# Mutating an antibody Fv against a bacterial PDZ domain protein

The target was a PDZ domain-containing protein from Alphaproteobacteria, and the sequence used may represent just one domain of it.

Target sequence: MAPPGGAPAPVSAAAPAAAAPTGPVVDPKRLMAQASLRPRMDGLRIKGFTLAARGDGAALRAAGLQSGDVILAVNGAELNSLQGLSQLSGELSGSSAAEIRFERNGQVQTTTIRTGP

Starting antibody Fv: VH: EVQLQESGPSLVKPSQTLSLTCSVTGDSITSDFWSWIRKFPGNKLEYMGYIFSDGDTSYHPSLKSRISITRDTSKNQHYLQLSSVTTEDTATYYCANYSRDYWGEGTLVTVSA VL: DIVLTQSPATLSVTPGDSVSLSCRASQSVGKNLHWYQQKSHESPRLLIKYSSERMSGIPSRFSGSGSGTDFTLSINSVETEDFGMYFCQQDRGSTSTFGGGTKLEIK

This is the structural model for those sequences.
């Protein structure tokens, strides 16, 4: 499998299959407003986007995310280009939940963001 | 669909500047890395350098004194200039979008007196 | 620069044979080693990225392995469309480099 950018270990599944999320509903507009994303490089290829929080970060924390997380995929679609990143807002707004695969401290994890009932 | 096409002269005299254009359709050149690679006679490939979405460039150290990669975002084109060419610069030149593995068809440039 | 040494320079095989192509790096590149195929009169085509990640649309008879300095591309049961040049490429160092290539040709 693809190693995460700069990550040393093969990924392991961190979360169960996409069961209905139990966390709070997160407003996608607020979530995107609190997220600054910049490309993370692995060699000459974009391999995810590093998250930095803006404002109080409450929407990010409600989504289980924090500054320093590297966002790797949304609903199974890899984030490996700036074009792919521009579609992220639509993914978050277009469904009641979105599965985010991310890297934290070199370890791949998954969170499900509930964006509607 | 992203498409890349190289254009420019196929014959350049020694000591002149080789100038090539990469025309991109189907994507904005501000969206990713855009690279130049060349293939020498004898099937040796050399990664020459790239221009990134913000205009930053990176070049192979052996070419650094002679190479320039620039762009015109209004034309959605990027350019290769290689100065002071010799016959050793004879090669097929490719432009590429490296992240998505899109390559132009390549253009043979011969450096000959 | 990180030198990539590919061996053998040429493999002459009959369709149906299985082969392994070697790429050795002069210093560790971790898993930042990629494999390209280039057939006559075509542009290079990425087969395997990051040592072992097969690209979408690449047949399962292609596989890659290795990390650090020693890498292998394996082709199980070579087909006639597989003949051509194979290059490894690294992008761990400050400058990306390619190996010298292995030519896969019909015996």
């Amino acid at each position: 499998m693809a190693p995460p950018g700069g990550a040393p270990a093969p990924v392991s599944a961190a979360a169960p299959a996409a069961a209905a999320p139990t966390g709070p509903v997160v407003d996608p507009k607020r979530l995107m407003a609190q997220a600054s994303l910049r490309p993370r490089m692995d060699g000459l290829r974009i391999k995810g986007f590093t998250l930095a929080a803006r404002g109080d970060g409450a929407a990010l924390r409600a989504a289980g995310l924090q500054s320093g997380d590297v966002i790797l995929a949304v609903n199974g679609a890899e984030l490996n280009s700036l074009q792919g990143l521009s579609q992220l807002s639509g993914e978050l707004s277009g469904s009641s939940a979105a599965e985010i695969r991310f890297e934290r401290n070199g370890q791949v994890q998954t969170t499900t963001i509930r964006t509607g009932p | 669909e992203v498409q890349l096409q190289e254009s420019g002269p196929s014959l350049v005299k020694p000591s002149q500047t080789l100038s090539l254009t990469c025309s991109v359709t189907g994507d904005s050149i501000t969206s990713d890395f855009w690279s130049w690679i060349r293939k020498f006679p004898g099937n040796k490939l050399e990664y020459m350098g790239y221009i990134f979405s913000d205009g930053d460039t990176s070049y192979h150290p052996s070419l650094k004194s002679r190479i320039s990669i620039t762009r015109d975002t209004s034309k959605n084109q990027h350019y290769l200039q290689l100065s002071s060419v010799t016959t050793e610069d004879t090669a097929t030149y490719y432009c590429a979008n490296y992240s998505r593995d899109y390559w132009g068809e390549g253009t043979l440039v011969t450096v000959s007196a | 620069d990180i030198v990539l040494t590919q061996s053998p320079a040429t493999l002459s095989v009959t369709p149906g044979d299985s082969v392994s192509l070697s790429c050795r790096a002069s210093q560790s590149v971790g898993k930042n080693l990629h494999w390209y195929q280039q057939k006559s009169h075509e542009s290079p085509r990425l087969l395997i990225k990051y040592s072992s990640e097969r690209m979408s649309g690449i047949p399962s008879r292609f596989s890659g392995s290795g990390s650090g300095t020693d890498f292998t591309l394996s082709i199980n049961s070579v087909e006639t469309e597989d003949f051509g040049m194979y290059f490894c490429q690294q992008d761990r160092g400050s400058t990306s480099t390619f190996g010298g290539g292995t030519k896969l040709e019909i015996k």

The site centered on target residues M41 to K47, strand segments joined by a turn at G43 and L44. Beside them lay loop residues E78, N80 and S81 and helical residues L82 and Q83. Numbering is sequential along each chain, without an antibody numbering scheme.

All structures and binding changes here were computed, not measured, and reflect how a structure prediction rated each variant's interface. Each round mutated the parent sequence, meaning the best design up to that point.

## Round 1: heavy-chain R100H, light-chain N32K/Y50F

Heavy-chain R100 hydrogen-bonded to target Q83, and light-chain N32 to target D42. Light-chain Y50 lay against target D42 and R45 and bonded to the D42 backbone. Predicted affinity was much lower, and the antibody could not be placed reliably. Losing polar contacts around D42 may have contributed.

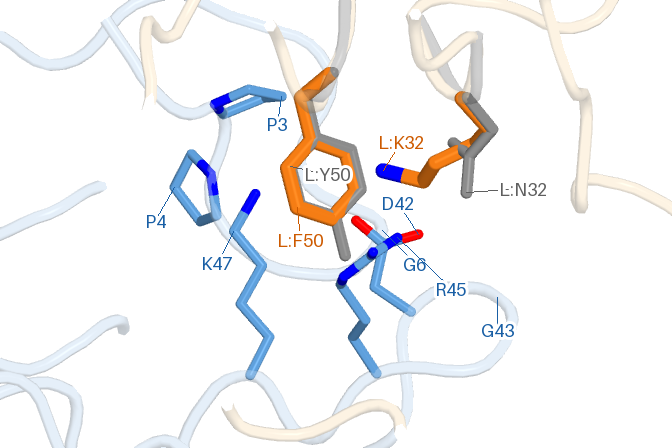
Light-chain N32K/Y50F overlaid on the parent pose near target D42 and R45, with old side chains gray, new ones orange and target residues blue. Throughout, dashed lines are the polar contacts of just the one model drawn; the text follows the consensus of the predictions, so the two can differ.

## Round 2: heavy-chain Y50F/S53R

In CDR-H2, Y50 rested against target L44, while S53 only grazed target L82. The predicted effect was negative, with no dependable pose. Either removing the tyrosine hydroxyl or bringing a bulky charge near a leucine could have been responsible.

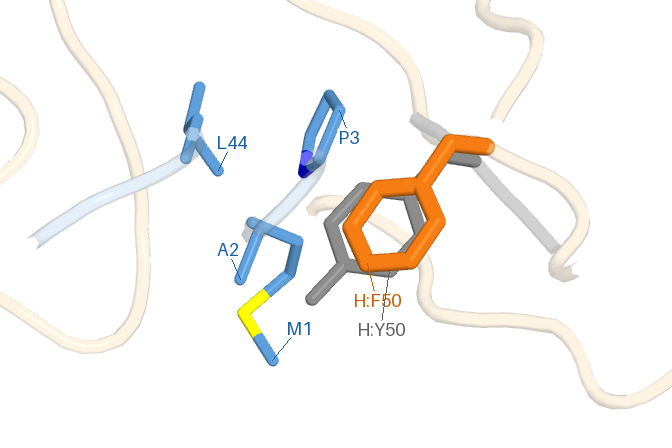
Heavy-chain Y50F near target L44.

## Round 3: heavy-chain S99D, light-chain K31L

Heavy-chain S99, in CDR-H3, brushed target L44 and R45, and light-chain K31 had no consistent partner. Predicted affinity fell sharply, and the pose became uncertain. Although aspartate might seem a match for R45, this spot may have had little room for a carboxylate.

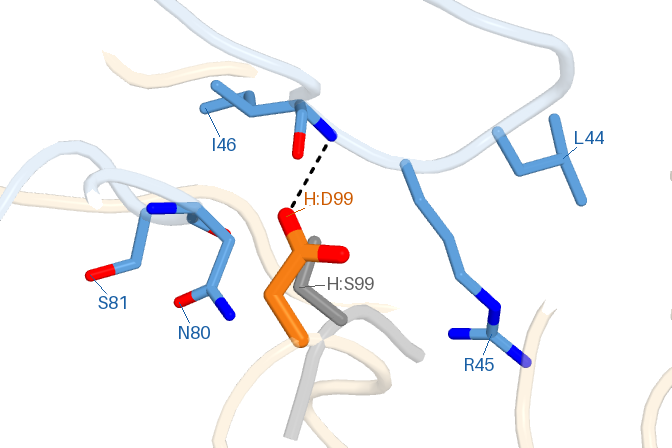
Heavy-chain S99D near target L44, R45 and I46.

## Round 4: heavy-chain Y98L, light-chain N32D/S96T

Heavy-chain Y98 lay against target L44 and R45. Light-chain N32 bonded to target D42, and light-chain S96 skimmed L44. The predicted effect was strongly negative, leaving no trustworthy complex. Placing an aspartate opposite D42 could have turned a hydrogen bond into charge repulsion.

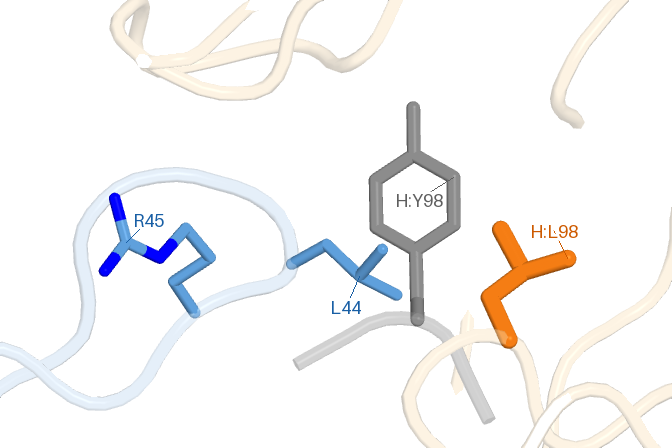
Heavy-chain Y98L beside target L44 and R45.

## Round 5: heavy-chain D32S/Y50N, light-chain D91G

Heavy-chain D32 had faint contact with target I46, S81 and L82, and heavy-chain Y50 met target L44. Light-chain D91, in CDR-L3, fitted against the target's G43–L44 turn and bonded to the L44 backbone. Predicted affinity was far lower, and no pose was convincing. Glycine has no side chain to hold that turn, which may have mattered.

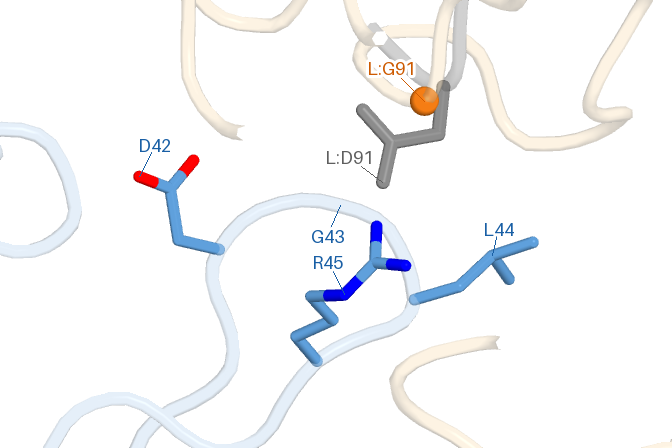
Light-chain D91G overlaid on the parent pose at target G43, L44 and R45.

## Round 6: heavy-chain S31N/Y98F

S31, in CDR-H1, only just reached target L82 and Q83, while Y98 contacted target L44 and R45. Predicted affinity was higher, and this variant became the parent sequence.

N31 now sat against L82. F98 kept the tyrosine's contacts and added a hydrogen bond from its own backbone to R45. Nearby, heavy-chain F33 reached target I46, S99 bonded to the I46 backbone, and R100 met target S81. The heavy chain seemed to seat more closely, though neither mutation can be credited alone.

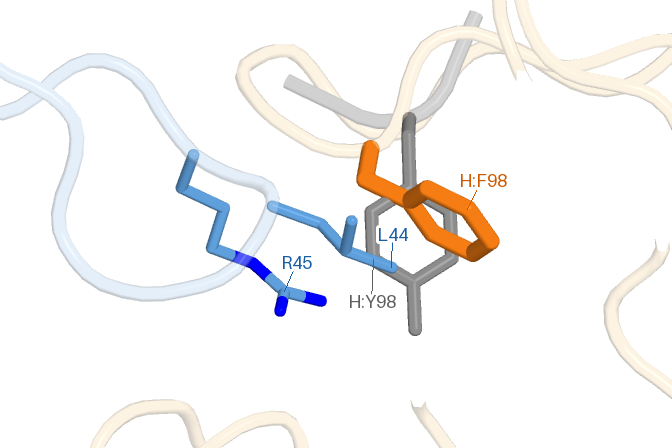
Heavy-chain Y98F beside target L44 and R45.

## Round 7: heavy-chain S99L, light-chain D91N

Heavy-chain S99 bonded to the target's I46 backbone. Light-chain D91 held the target turn and, in this parent, formed a salt bridge with target R45. The predicted effect was large and negative, without a reliable pose. Leucine lacks serine's hydroxyl and asparagine lacks aspartate's charge, so both interactions were plausibly lost.

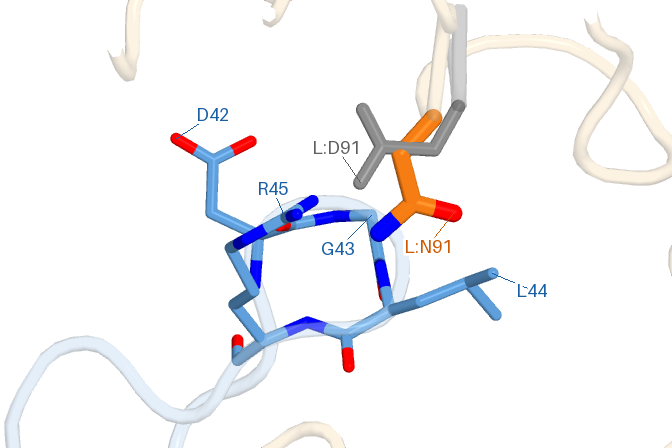
Light-chain D91N overlaid on the parent pose near target L44 and R45.

## Round 8: heavy-chain F33W/S99R, light-chain Y50V

Heavy-chain F33 lay against target M41 and I46, and S99 bonded to the I46 backbone. Light-chain Y50 spanned target D42, R45 and K47. Predicted affinity dropped steeply.

The antibody adopted a different pose. W33 met target R38, P39, F49, L82 and L85, while R99 only grazed L82 and V50 only grazed target Q83. Tryptophan's new hydrophobic contacts apparently did not make up for the original arrangement.

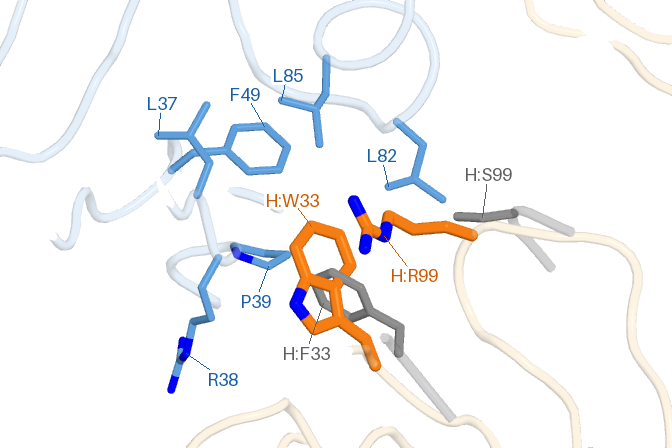
Heavy-chain F33W/S99R near target P39, F49 and L82, with the parent overlaid on the variant's pose.

## Round 9: heavy-chain F33H/Y50H

F33 contacted target M41 and I46, and Y50 contacted target L44. Predicted affinity was essentially unchanged, so the parent sequence stayed.

Both histidines kept those partners in a shifted pose. Light-chain Q89 gained a hydrogen bond to target R45, while heavy-chain F52 lost target P39. Smaller, more polar rings seemed adequate for these surfaces.

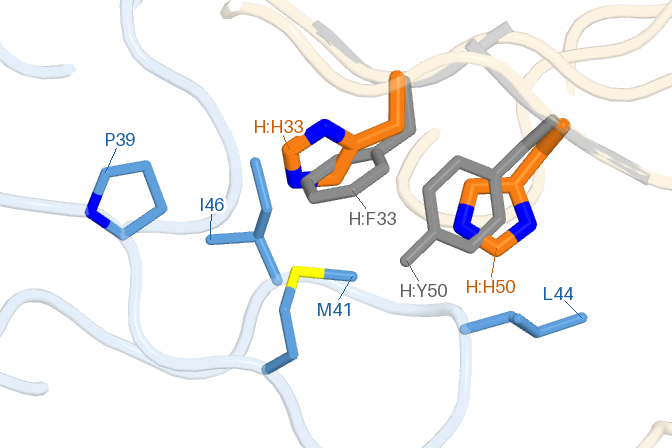
Heavy-chain F33H/Y50H near target M41, L44 and I46, with the parent overlaid on the variant's pose.

## Round 10: heavy-chain N31S/F98S/R100G

N31 touched target L82, F98 engaged target L44 and R45, and R100 met target S81 and bonded to Q83. The predicted effect was neutral, and the mutations were not kept.

The pose shifted, leaving S31 and S98 with marginal contacts and G100 with none that persisted. Heavy-chain F33 gained L82, and S99 traded its bond to target I46 for a backbone bond to R45. Light-chain Y36 lost R45, and light-chain S96 lost L44. The rearrangement may have compensated, suggesting that neither F98 nor R100 was indispensable.

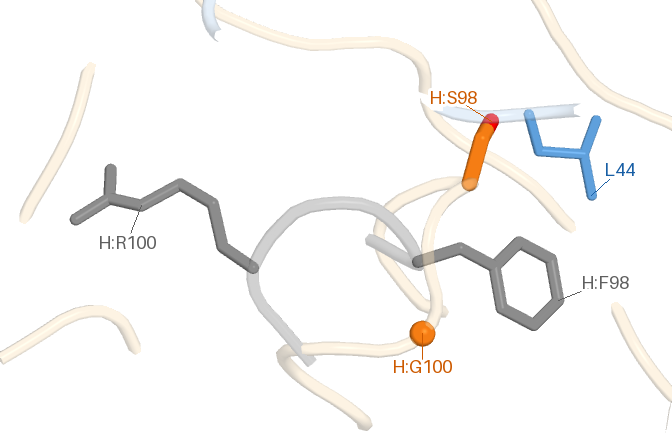
Heavy-chain F98S/R100G and target L44, with the parent overlaid on the variant's pose.

## Round 11: heavy-chain F98L, light-chain H34F/Y50S

All three original residues contacted target R45. Heavy-chain F98 also met target L44, light-chain H34 hydrogen-bonded to the arginine, and light-chain Y50 extended to target D42 and K47. Predicted affinity was much lower, with the placement unresolved. Changing so much of the arginine's surroundings probably left it poorly accommodated.

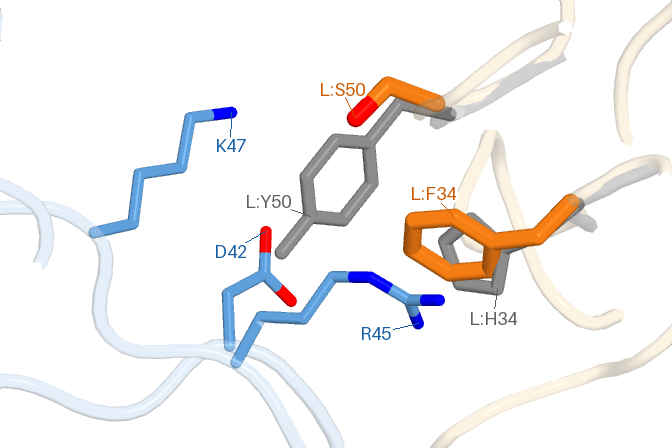
Light-chain H34F/Y50S overlaid on the parent pose near target D42, R45 and K47.

## Round 12: heavy-chain D32Y/F33H/Y50H

D32 hovered at the edge of target I46, S81 and L82. F33 covered target M41 and I46, and Y50 met target L44. The predicted effect was positive, and all three mutations entered the parent sequence.

Y32 lay against S81, H33 retained M41 and I46, and H50 only skimmed L44. Heavy-chain N31 gained target Q83, and S99 gained target R45. R100 left S81 and Q83 to bond with target N80, while F52 lost target P39.

Because the histidine pair alone had been neutral, D32Y accounted for the gain in this background. Its ring probably bridged a gap that the short aspartate could not.

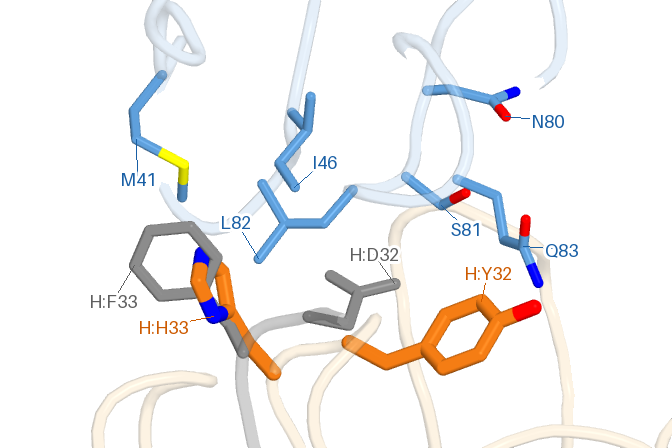
Heavy-chain D32Y/F33H near target M41, I46 and S81.

## Round 13: heavy-chain D27H/F98W, light-chain H34F

Heavy-chain D27 touched and hydrogen-bonded to target Q83, F98 lay against target L44 and R45, and light-chain H34 bonded to R45. Predicted affinity fell a long way, and no credible pose emerged. Tryptophan may have crowded the arginine, and phenylalanine could not supply histidine's hydrogen bond.

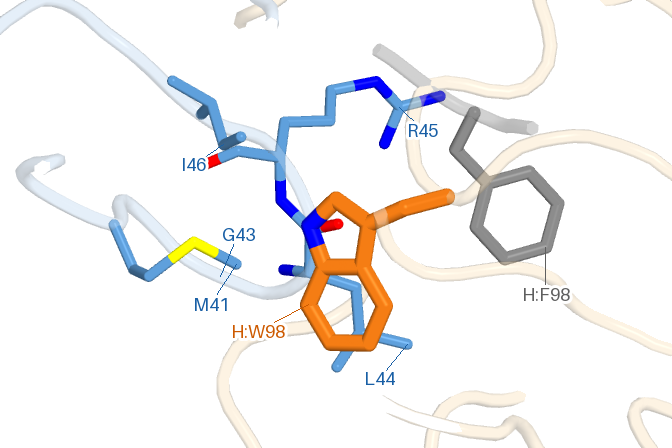
Heavy-chain F98W overlaid on the parent pose near target L44 and R45.

## Round 14: heavy-chain F98D/S99N, light-chain T95I

Heavy-chain F98 and S99 ran along target L44, R45 and I46, while light-chain T95 lightly touched L44. The predicted effect was heavily negative, and the binding mode was uncertain. A charge beside L44 or extra bulk against the I46 backbone could explain this.

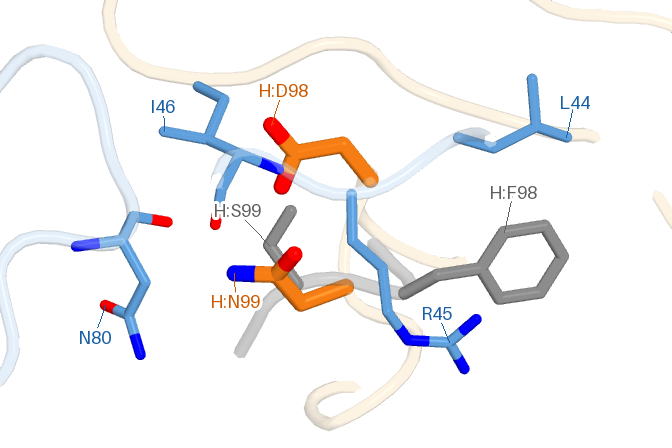
Heavy-chain F98D/S99N overlaid on the parent pose near target L44, R45 and I46.

## Round 15: light-chain Y50A/S96I

Y50, in CDR-L2, covered target D42, R45 and K47 and bonded to the D42 backbone. S96 had slight contact with target L44. Predicted affinity was far lower, with no well-defined pose. Losing the tyrosine's ring and hydroxyl was the likelier cause, although isoleucine might also have crowded L44.

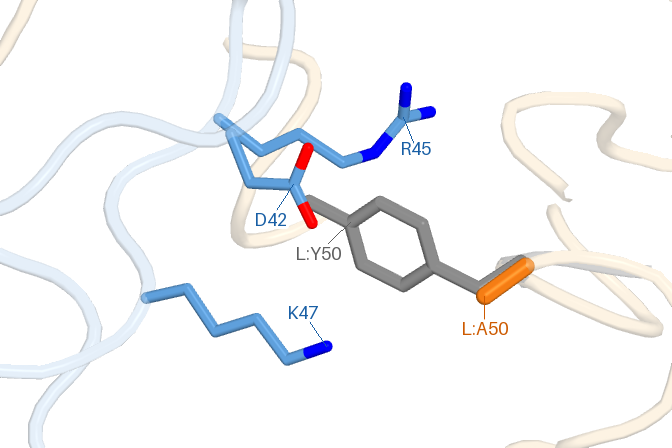
Light-chain Y50A overlaid on the parent pose near target D42, R45 and K47.

## The final design

The best design came from round 12 and carried heavy-chain S31N/D32Y/F33H/Y50H/Y98F with the original light chain. Its predicted affinity was much higher than that of the starting Fv, and its interface was modelled with moderate confidence.

Final sequence: VH: EVQLQESGPSLVKPSQTLSLTCSVTGDSITNYHWSWIRKFPGNKLEYMGHIFSDGDTSYHPSLKSRISITRDTSKNQHYLQLSSVTTEDTATYYCANFSRDYWGEGTLVTVSA VL: DIVLTQSPATLSVTPGDSVSLSCRASQSVGKNLHWYQQKSHESPRLLIKYSSERMSGIPSRFSGSGSGTDFTLSINSVETEDFGMYFCQQDRGSTSTFGGGTKLEIK

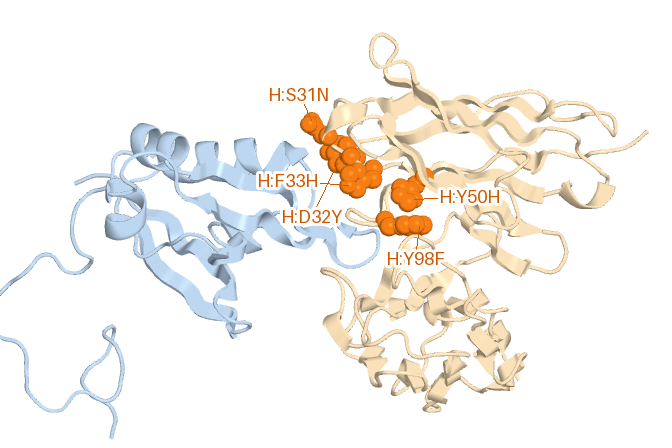
The final complex, with the target pale blue, the antibody pale orange and the mutated side chains as orange spheres.

## What this target wants

The predictions favored a polar pocket for target R45, built from light-chain H34, Y36, Q89 and negatively charged D91, which also held the target's G43–L44 turn. Light-chain N32 and Y50 supplied hydrogen bonds to target D42. At the rim, light-chain K49 and E53 paired with the opposite charges of target E78 and K47.

On the heavy chain, they favored a small serine at 99 against the target's I46 backbone and a modest ring, phenylalanine or histidine, at 33 over target M41 and I46. Heavy-chain Y47 and F98 met target L44, although serine at 98 was tolerated in one shifted pose. The gains involved CDR-H1, where N31 and especially Y32 reached target S81 to Q83.

The predictions argued against enlarging heavy-chain S99, introducing tryptophan at heavy-chain 33 or 98, or replacing light-chain N32, H34, Y50 or D91. Those changes always came with other mutations, so their individual costs remained uncertain.